Our target is a bacterial transcriptional regulator of the HxlR family, a group of DNA-binding proteins. The site is a surface where helices, strands and loops come together.

Here is the target sequence: MSTKNLYDGSCRIINSLNIISGKWKLPILCKLSPGNIRYNELKRQVRGITNIMLTRSLQELASHGLVVRIQHSNIPPHVEYGLTEHGKKLIPALDALKKWGEEQADFEQHEIKGYK

And here is the starting binder, an antibody Fv numbered sequentially along each chain: VH: DVQLQESGPSLVKPSQTLSLTCSVTGDSITNSSWSWIRKFPGNRLEYMGYVDQSGRISYNPSLKSRISITRDTSKNQYYLDLNSVTTEDTATYYCANHDFGYWGQGTLVTVSA VL: DIVLTQSPATLSVTPGNSVSLSCRASQSVYKYLHWYQQKSHESPRLLIKYATKRESGIPSRFSGSGSGTDFTLSINSVETEDFGMYFCQQSLSSPYTFGGGTKLEIK

Predicted starting complex, target first:
């Protein structure tokens, strides 16, 4: 029997990971956290992402109500992306995870040297 | 570019409903979120609420029992209704887009008997 | 609600001098803090968005700084057209809130 995710949805952290997981979604959310940003600038800041992957990732985040597309003008088109009001509630959690990740990196550098 | 213009009565009696219209030109109201803000005598600004791109509503909780924001996409307008007004609702009312980069000129509404 | 406290309430300045206006939030708003100018009989005008990003068409003598709870609007070499009210506003959490304003007036 192949292993599947055995969580029944009772752990909200796992549900959160199902929504925001993947190669690109967290980097995108981190770059949107300081405020709205134009598509091309967002692409430049998320290093290595293609147009196809950026558009798909933004559509997936929008389908979960986390990201909104803002069109300021039709001619010439000016499009920005930003966090929804609900998406902004994720910012404290992302900040906490970033801070823990920095501590983890320090721990691995100084405390677990020699397990290589 | 985007222009917003408020319209409606300048005088409303206590206990009545204050009704205002915001007419938007230069963009479709389905492309953004649209807000109402008011400025009281004494320079205090209050965010009242918005309607988003999909027509969803968010209200300032201090007003939620009295406020209604609606829109008519065919007229490119959105509306404010504020029920059961008192003299404390006397203010200049503004419509604005979601990032408050575009504001209407404002309309003074006085609530008095 | 997130309270924004602006200081000073009034700031008198001779044109040509530089000033700084303060906005302090009751809790972190990260970079979701914006600055507006309102002159007599006019609508508010967006100056700075997201703490530091000058809006298109705003003179370079205006600049913003800060994040979290402490924010500053700086005006280098104040001009006579700059006198009026200045407001900060947060957009992190609904209801969005405004500061009480700083009046910039000629000394």
């Amino acid at each position: 029997m192949s292993t599947k995710n055995l969580y029944d949805g009772s752990c909200r952290i796992i549900n959160s990971l199902n929504i925001i997981s993947g190669k690109w979604k967290l980097p995108i959310l981190c770059k949107l956290s300081p405020g709205n940003i134009r598509y091309n600038e967002l692409k430049r800041q998320v290093r290595g992402i293609t147009n196809i992957m950026l558009t798909r990732s933004l559509q997936e985040l929008a389908s979960h109500g986390l990201v909104v597309r803002i069109q300021h003008s039709n001619i010439p088109p000016h499009v920005e992306y930003g966090l929804t009001e609900h998406g902004k509630k994720l910012i404290p959690a992302l900040d906490a995870l970033k801070k823990w990740g920095e501590e983890q990196a320090d721990f691995e550098q100084h405390e677990i040297k020699g397990y290589k | 570019d985007v222009q917003l213009q408020e319209s409606g009565p300048s005088l409303v009696k206590p206990s009545q409903t204050l009704s205002l219209t915001c007419s938007v030109t230069g963009d479709s109201i389905t492309n953004s979120s649209w807000s109402w803000i008011r400025k009281f005598p004494g320079n205090r600004l209050e965010y009242m609420g918005y309607v988003d791109q999909s027509g969803r509503i968010s209200y300032n909780p201090s007003l939620k029992s009295r406020i209604s924001i609606t829109r008519d996409t065919s007229k490119n307008q959105y509306y404010l209704d504020l029920n059961s007004v008192t003299t404390e609702d006397t203010a200049t009312y503004y419509c604005a887009n979601h990032d408050f980069g575009y504001w209407g000129q404002g309309t003074l509404v006085t609530v008095s008997a | 609600d997130i309270v924004l406290t602006q200081s000073p309430a009034t700031l008198s300045v001779t044109p040509g001098n530089s000033v700084s206006l303060s906005c302090r939030a009751s809790q972190s708003v990260y970079k979701y803090l914006h600055w507006y100018q309102q002159k007599s009989h006019e609508s508010p005008r967006l100056l700075i968005k997201y703490a530091t990003k000058r809006e298109s068409g705003i003179p370079s003598r205006f600049s913003g700084s800060g994040s979290g709870t402490d924010f500053t609007l700086s005006i280098n070499s104040v001009e006579t057209e700059d006198f009026g009210m200045y407001f900060c506003q947060q957009s992190l959490s609904s209801p969005y809130t405004f500061g009480g304003g700083t009046k910039l007036e000629i000394k």

On the target, the site includes a stretch from L32 to N36, a strand and loop from V68 to N74, a strand bearing E80, and a helix bearing E85, K88, I91, P92 and D95. All the structures and effects I describe are computed predictions, and none is measured. Each design is compared with the parent sequence, meaning the best one so far.

We begin with heavy-chain Y50->W and light-chain Y32->W. The heavy-chain tyrosine only grazes target E85, while the light-chain one hydrogen-bonds to the S33 backbone and rests against S33, G35, K88 and I91. Predicted affinity rises. Light-chain W32 keeps those contacts and adds P34, while heavy-chain W50 remains marginal. Elsewhere, heavy-chain N31 gains a hydrogen bond to Q71, and light-chain Y96 to K88. The broader ring may cover this patch better, though we cannot separate the edits. Both enter the parent sequence.

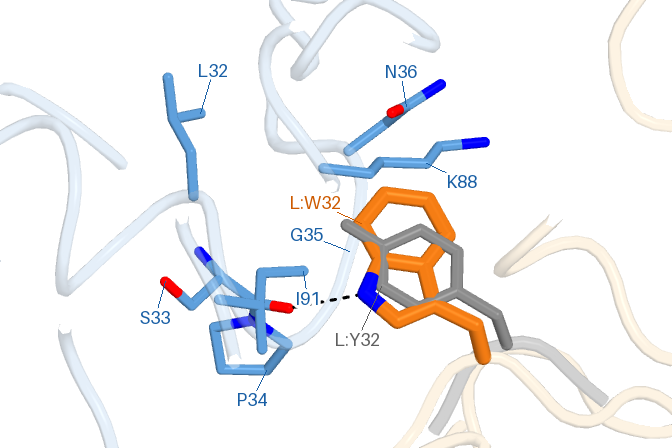
Light-chain Y32->W beside target S33, P34, G35, K88 and I91, with the old side chain gray, the new one orange and the target blue. Only one of the repeated predictions is pictured each time, with dashes for its possible hydrogen bonds; the text counts only contacts that most of the models share.

Now take heavy-chain D27->S, in CDR-H1, where the aspartate lies against target S73. This design is a better predicted binder. The serine hydrogen-bonds to the H72 backbone, neighboring heavy-chain G26 pairs its backbone with that of N74, and light-chain K49 forms a salt bridge with E80. A small, neutral side chain probably lets the two loops settle together. We carry S27 forward.

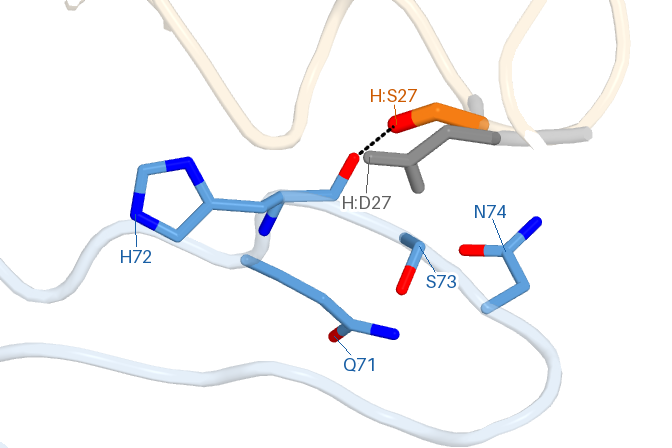
Heavy-chain D27->S with target Q71, H72, S73 and N74.

One position along, heavy-chain S28->R replaces a serine that scarcely reaches target N74. The modelled interaction is essentially unchanged. Arginine makes no more contact than serine, suggesting that this side chain lies outside the working interface. We keep the serine.

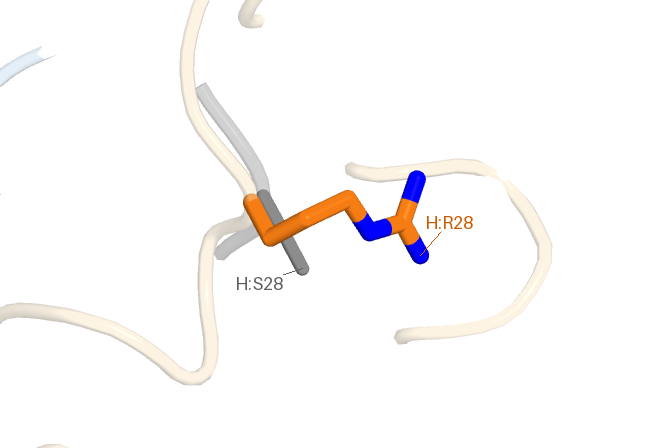
Heavy-chain S28->R, with no target residue near enough to be drawn.

The next design pairs heavy-chain Y102->A with light-chain Y30->F. Y102 brushes target H72, and Y30 lies across I91, P92 and D95 on the helix. Predicted affinity falls sharply. The model cannot place this binder with confidence, so we have no new contacts to interpret. Losing the ring of Y102, the hydroxyl of Y30, or both could be responsible, and neither edit stays.

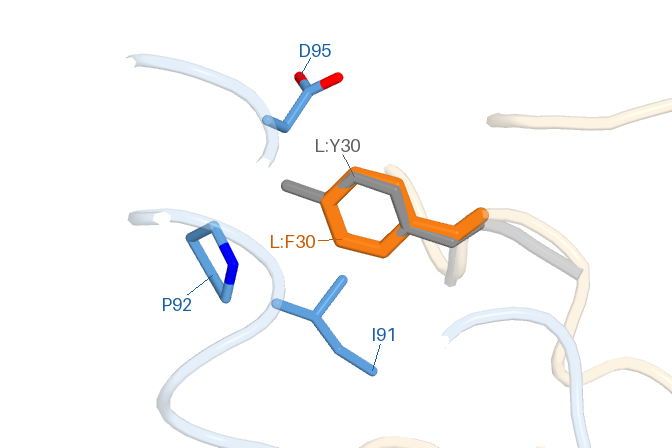
Light-chain Y30->F, overlaid on the parent's pose, with target I91, P92 and D95.

What about lysines, with heavy-chain S28->K and light-chain Y30->K? Again, the serine is just within reach of target N74, and the tyrosine covers I91, P92 and D95. The pair is predicted to destabilize the complex greatly. K30 forms a salt bridge with D95 and still touches I91, but gives up P92. K28 finds no lasting partner, and heavy-chain G26 loses its bond to N74. An exposed salt bridge may be a poor substitute for the tyrosine's packing, although either edit could contribute. Both are dropped.

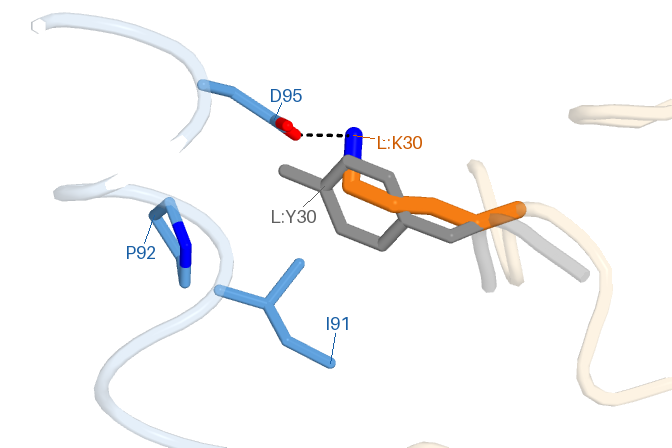
Light-chain Y30->K with target I91, P92 and D95.

Light-chain Y30->E changes that same tyrosine over target I91, P92 and D95, this time alone. The result is a much poorer predicted binder, with no reliable pose. Here the position itself clearly matters. Plausibly, glutamate both uncovers a hydrophobic patch and brings negative charge close to D95. The tyrosine stays.

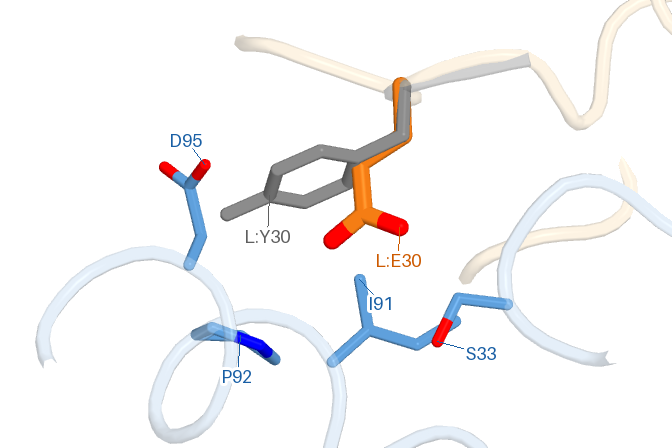
Light-chain Y30->E, overlaid on the parent's pose, with target S33, I91, P92 and D95.

We turn to heavy-chain N97->L with light-chain Y50->N. N97 has only a glancing contact with target H72, whereas Y50, in CDR-L2, sits against G35 and N36 and hydrogen-bonds to N36. The modelled interaction gets weaker. L97 remains peripheral, and N50 trades N36 for packing and a backbone hydrogen bond at P34. Other contacts shift too, including the loss of the bond from heavy-chain S27 to H72. The target's loop may prefer a ring against it, but the leucine could share the blame. We keep neither.

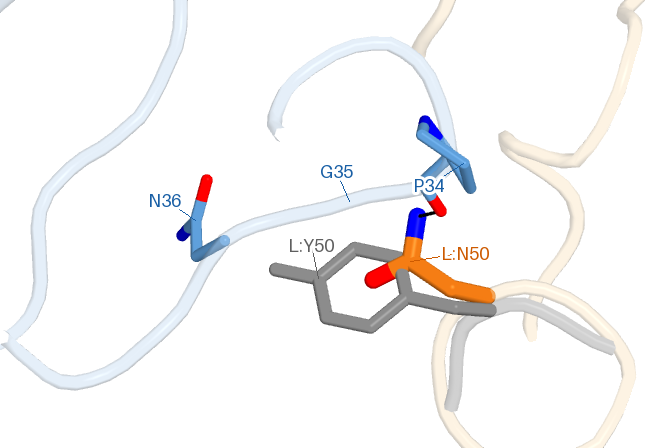
Light-chain Y50->N with target P34, G35 and N36.

Consider heavy-chain N31->R together with light-chain K53->D. N31 lies against target Q71, and their backbones are hydrogen-bonded; K53 skims N36. Predicted affinity holds about level. Arginine preserves the backbone pairing and adds a hydrogen bond to Q71, while D53 has no persistent contact and the salt bridge from light-chain K49 to E80 disappears. A gain and a loss may cancel, or both may be minor. The parent sequence stands.

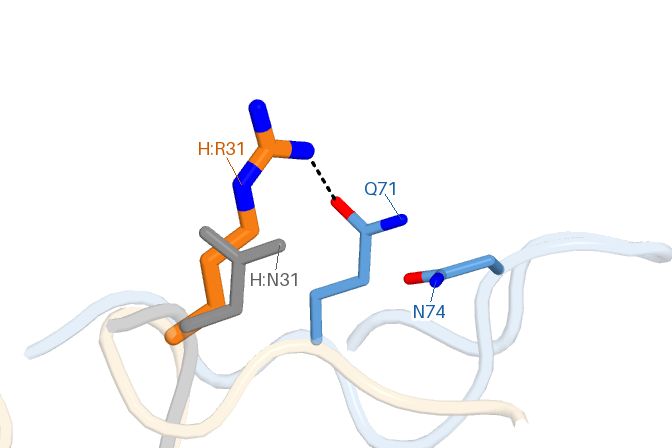
Heavy-chain N31->R with target Q71 and N74.

In CDR-L3, light-chain L92->F replaces a leucine at the fringe of target K88 and I91. This design is neither a better nor a poorer predicted binder to any real degree. The phenylalanine does settle against I91 and P92, but light-chain Y30 already covers them, which may be why more packing adds so little. Leucine remains.

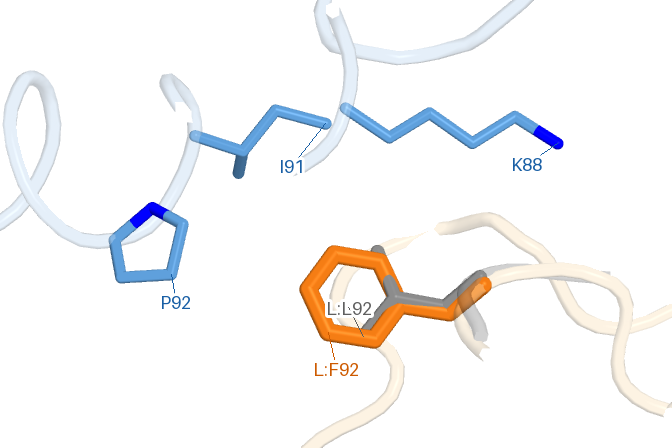
Light-chain L92->F with target K88, I91 and P92.

In the same loop we have light-chain S91->Q and Y96->N. The backbone of S91 hydrogen-bonds to target K88, and Y96 bonds to both E85 and K88 while leaning on E85. The modelled interaction becomes far weaker. Both replacements merely graze E85, those hydrogen bonds are gone, and so is the salt bridge to E80. Asparagine is probably too short to do the tyrosine's job, and glutamine may crowd the loop, though their effects are entangled. Both are discarded.

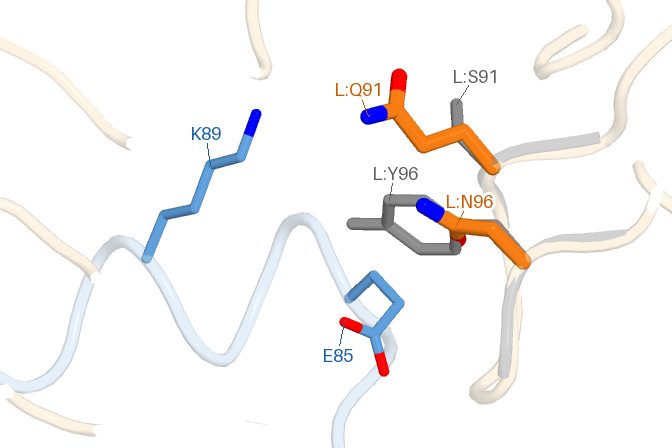
Light-chain Y96->N and S91->Q with target E85 and K89, the parent binder overlaid on the new pose.

Back in CDR-H1, heavy-chain S28->R is combined with heavy-chain N31->P. S28 hardly meets target N74, while N31 has its packing and backbone pairing with Q71. This design is predicted to destabilize the complex. Proline still touches Q71, but the pairing is lost, as are hydrogen bonds from heavy-chain G26 to N74, heavy-chain Q53 to R69 and light-chain Y96 to K88. Since S28->R alone made little difference, suspicion falls on proline, which has no backbone NH to donate and constrains the loop. Neither edit is retained.

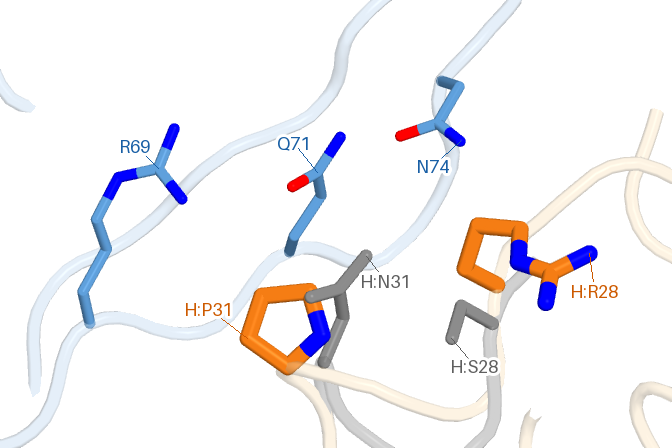
Heavy-chain N31->P and S28->R with target R69, Q71 and N74.

Another design joins heavy-chain N31->Y to light-chain Y50->F. Recall that N31 pairs with target Q71, and Y50 lies on G35 and N36, hydrogen-bonding to the latter. The modelled interaction gets stronger. Y31 keeps the backbone pairing, extends over S73 and N74, and hydrogen-bonds to N74. F50 keeps the packing without the hydrogen bonds, so the ring appears to matter more than its hydroxyl. In CDR-H3, heavy-chain D99 and F100 now meet I70, and D99 no longer sits close to the like-charged E80. Any of these changes may help, and both edits join the parent sequence.

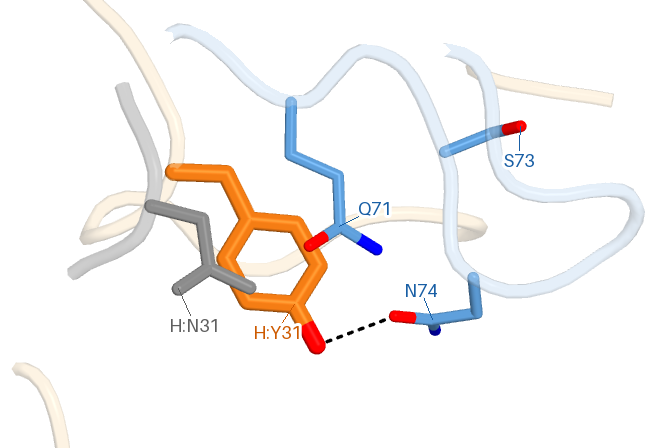
Heavy-chain N31->Y with target Q71, S73 and N74.

Heavy-chain G26->R alters the glycine whose backbone pairs with target N74. Predicted affinity falls. The arginine makes no consistent contact, heavy-chain S27 loses its bond to H72, and heavy-chain D99 and F100 leave I70. Glycine probably allows a backbone shape or a close approach that arginine cannot manage, so we keep it.

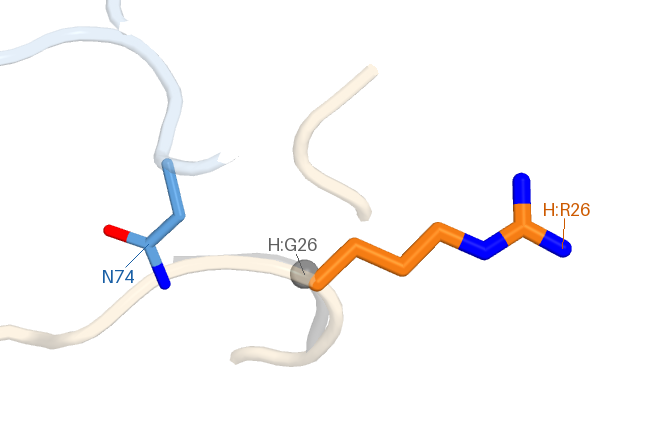
Heavy-chain G26->R with target N74.

Now to heavy-chain Y31->L and heavy-chain W50->H. Y31 spans target Q71, S73 and N74, and W50 by now rests on E85. The predicted stability of the complex hardly moves. Leucine retains the packing and backbone pairing at Q71 but gives up S73 and N74, and histidine still contacts E85. CDR-H3 shifts, returning heavy-chain D99 to the vicinity of E80. This suggests that the backbone bond at position 31 counts for more than the tyrosine's extra reach. The parent sequence is unchanged.

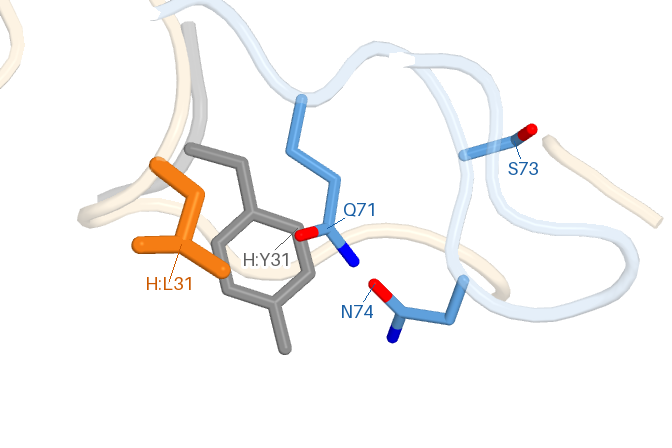
Heavy-chain Y31->L with target Q71, S73 and N74.

Light-chain S91->D changes only the serine whose backbone hydrogen-bonds to target K88. We get a far poorer predicted binder. That backbone bond survives, but light-chain Y96 loses its own bond to K88, and the aspartate forms no salt bridge with the lysine. Perhaps this position has little tolerance for a larger or charged side chain, which would also fit the glutamine design. Serine stays.

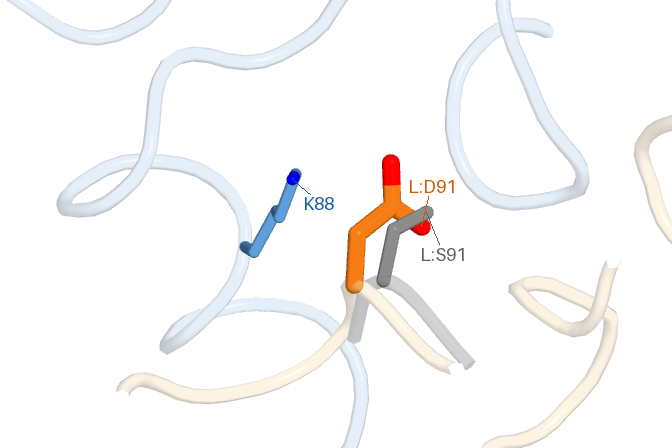
Light-chain S91->D with target K88.

In CDR-H2, heavy-chain Q53->D replaces a glutamine that hydrogen-bonds to the backbone of target R69. Predicted affinity drops steeply. The aspartate loses that bond and only brushes V68, while heavy-chain D99 and F100 come away from I70. Being shorter and unable to donate a hydrogen bond, aspartate probably cannot engage the edge of this strand. We keep glutamine.

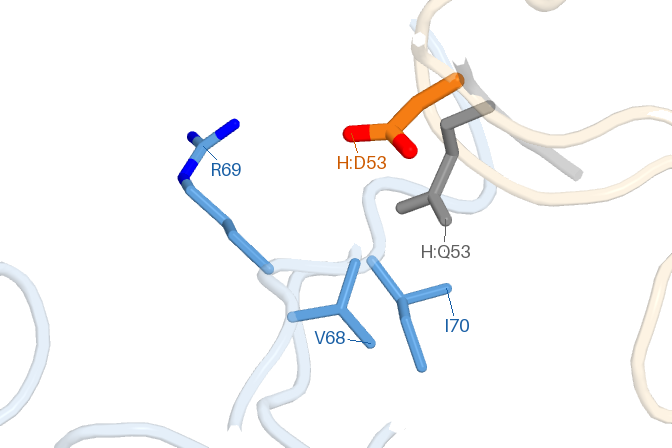
Heavy-chain Q53->D with target V68, R69 and I70.

The best design overall therefore carries heavy-chain D27->S, N31->Y and Y50->W, with light-chain Y32->W and Y50->F. It is a far better predicted binder than the start, and its interface is modelled with confidence.

Here is its sequence: VH: DVQLQESGPSLVKPSQTLSLTCSVTGSSITYSSWSWIRKFPGNRLEYMGWVDQSGRISYNPSLKSRISITRDTSKNQYYLDLNSVTTEDTATYYCANHDFGYWGQGTLVTVSA VL: DIVLTQSPATLSVTPGNSVSLSCRASQSVYKWLHWYQQKSHESPRLLIKFATKRESGIPSRFSGSGSGTDFTLSINSVETEDFGMYFCQQSLSSPYTFGGGTKLEIK

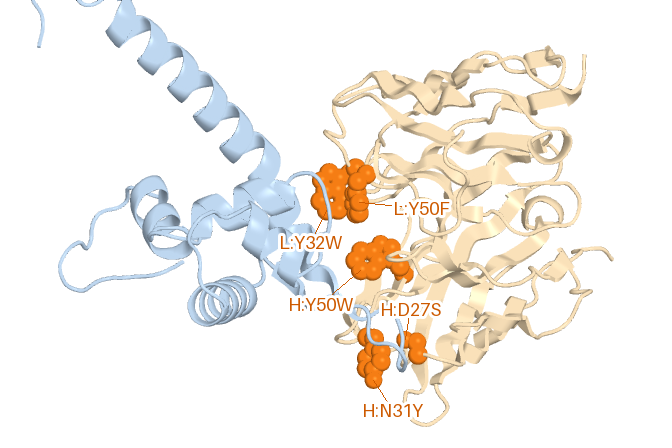
The whole final complex, with the target pale blue, the binder pale orange and the side chains that differ from the start as orange spheres.

So what does this target want? Along its R69 to N74 stretch, the predictions favor hydrogen bonds to the backbone, made by heavy-chain glycine at 26, a small neutral serine at 27, glutamine at 53 and a residue at 31 that preserves the pairing with Q71. Tyrosine serves there, although other side chains seem tolerated. Heavy-chain F100 and Y102 add aromatic packing around H72.

On the light chain, the predictions favor rings: tyrosine at 30 over target I91 and P92, tryptophan at 32 between the S33 to G35 stretch and the helix, and phenylalanine at 50 against G35 and N36. Target E85 and K88 are best met by light-chain Y96 with a small, uncharged S91.

They argue against charge at light-chain 30 or 91, aspartate at heavy-chain 53, proline at heavy-chain 31 and bulk at heavy-chain 26. Larger side chains at heavy-chain 28 or light-chain 92 bring no predicted gain, and a new contact is seldom worth giving up the packing and backbone bonds already in place.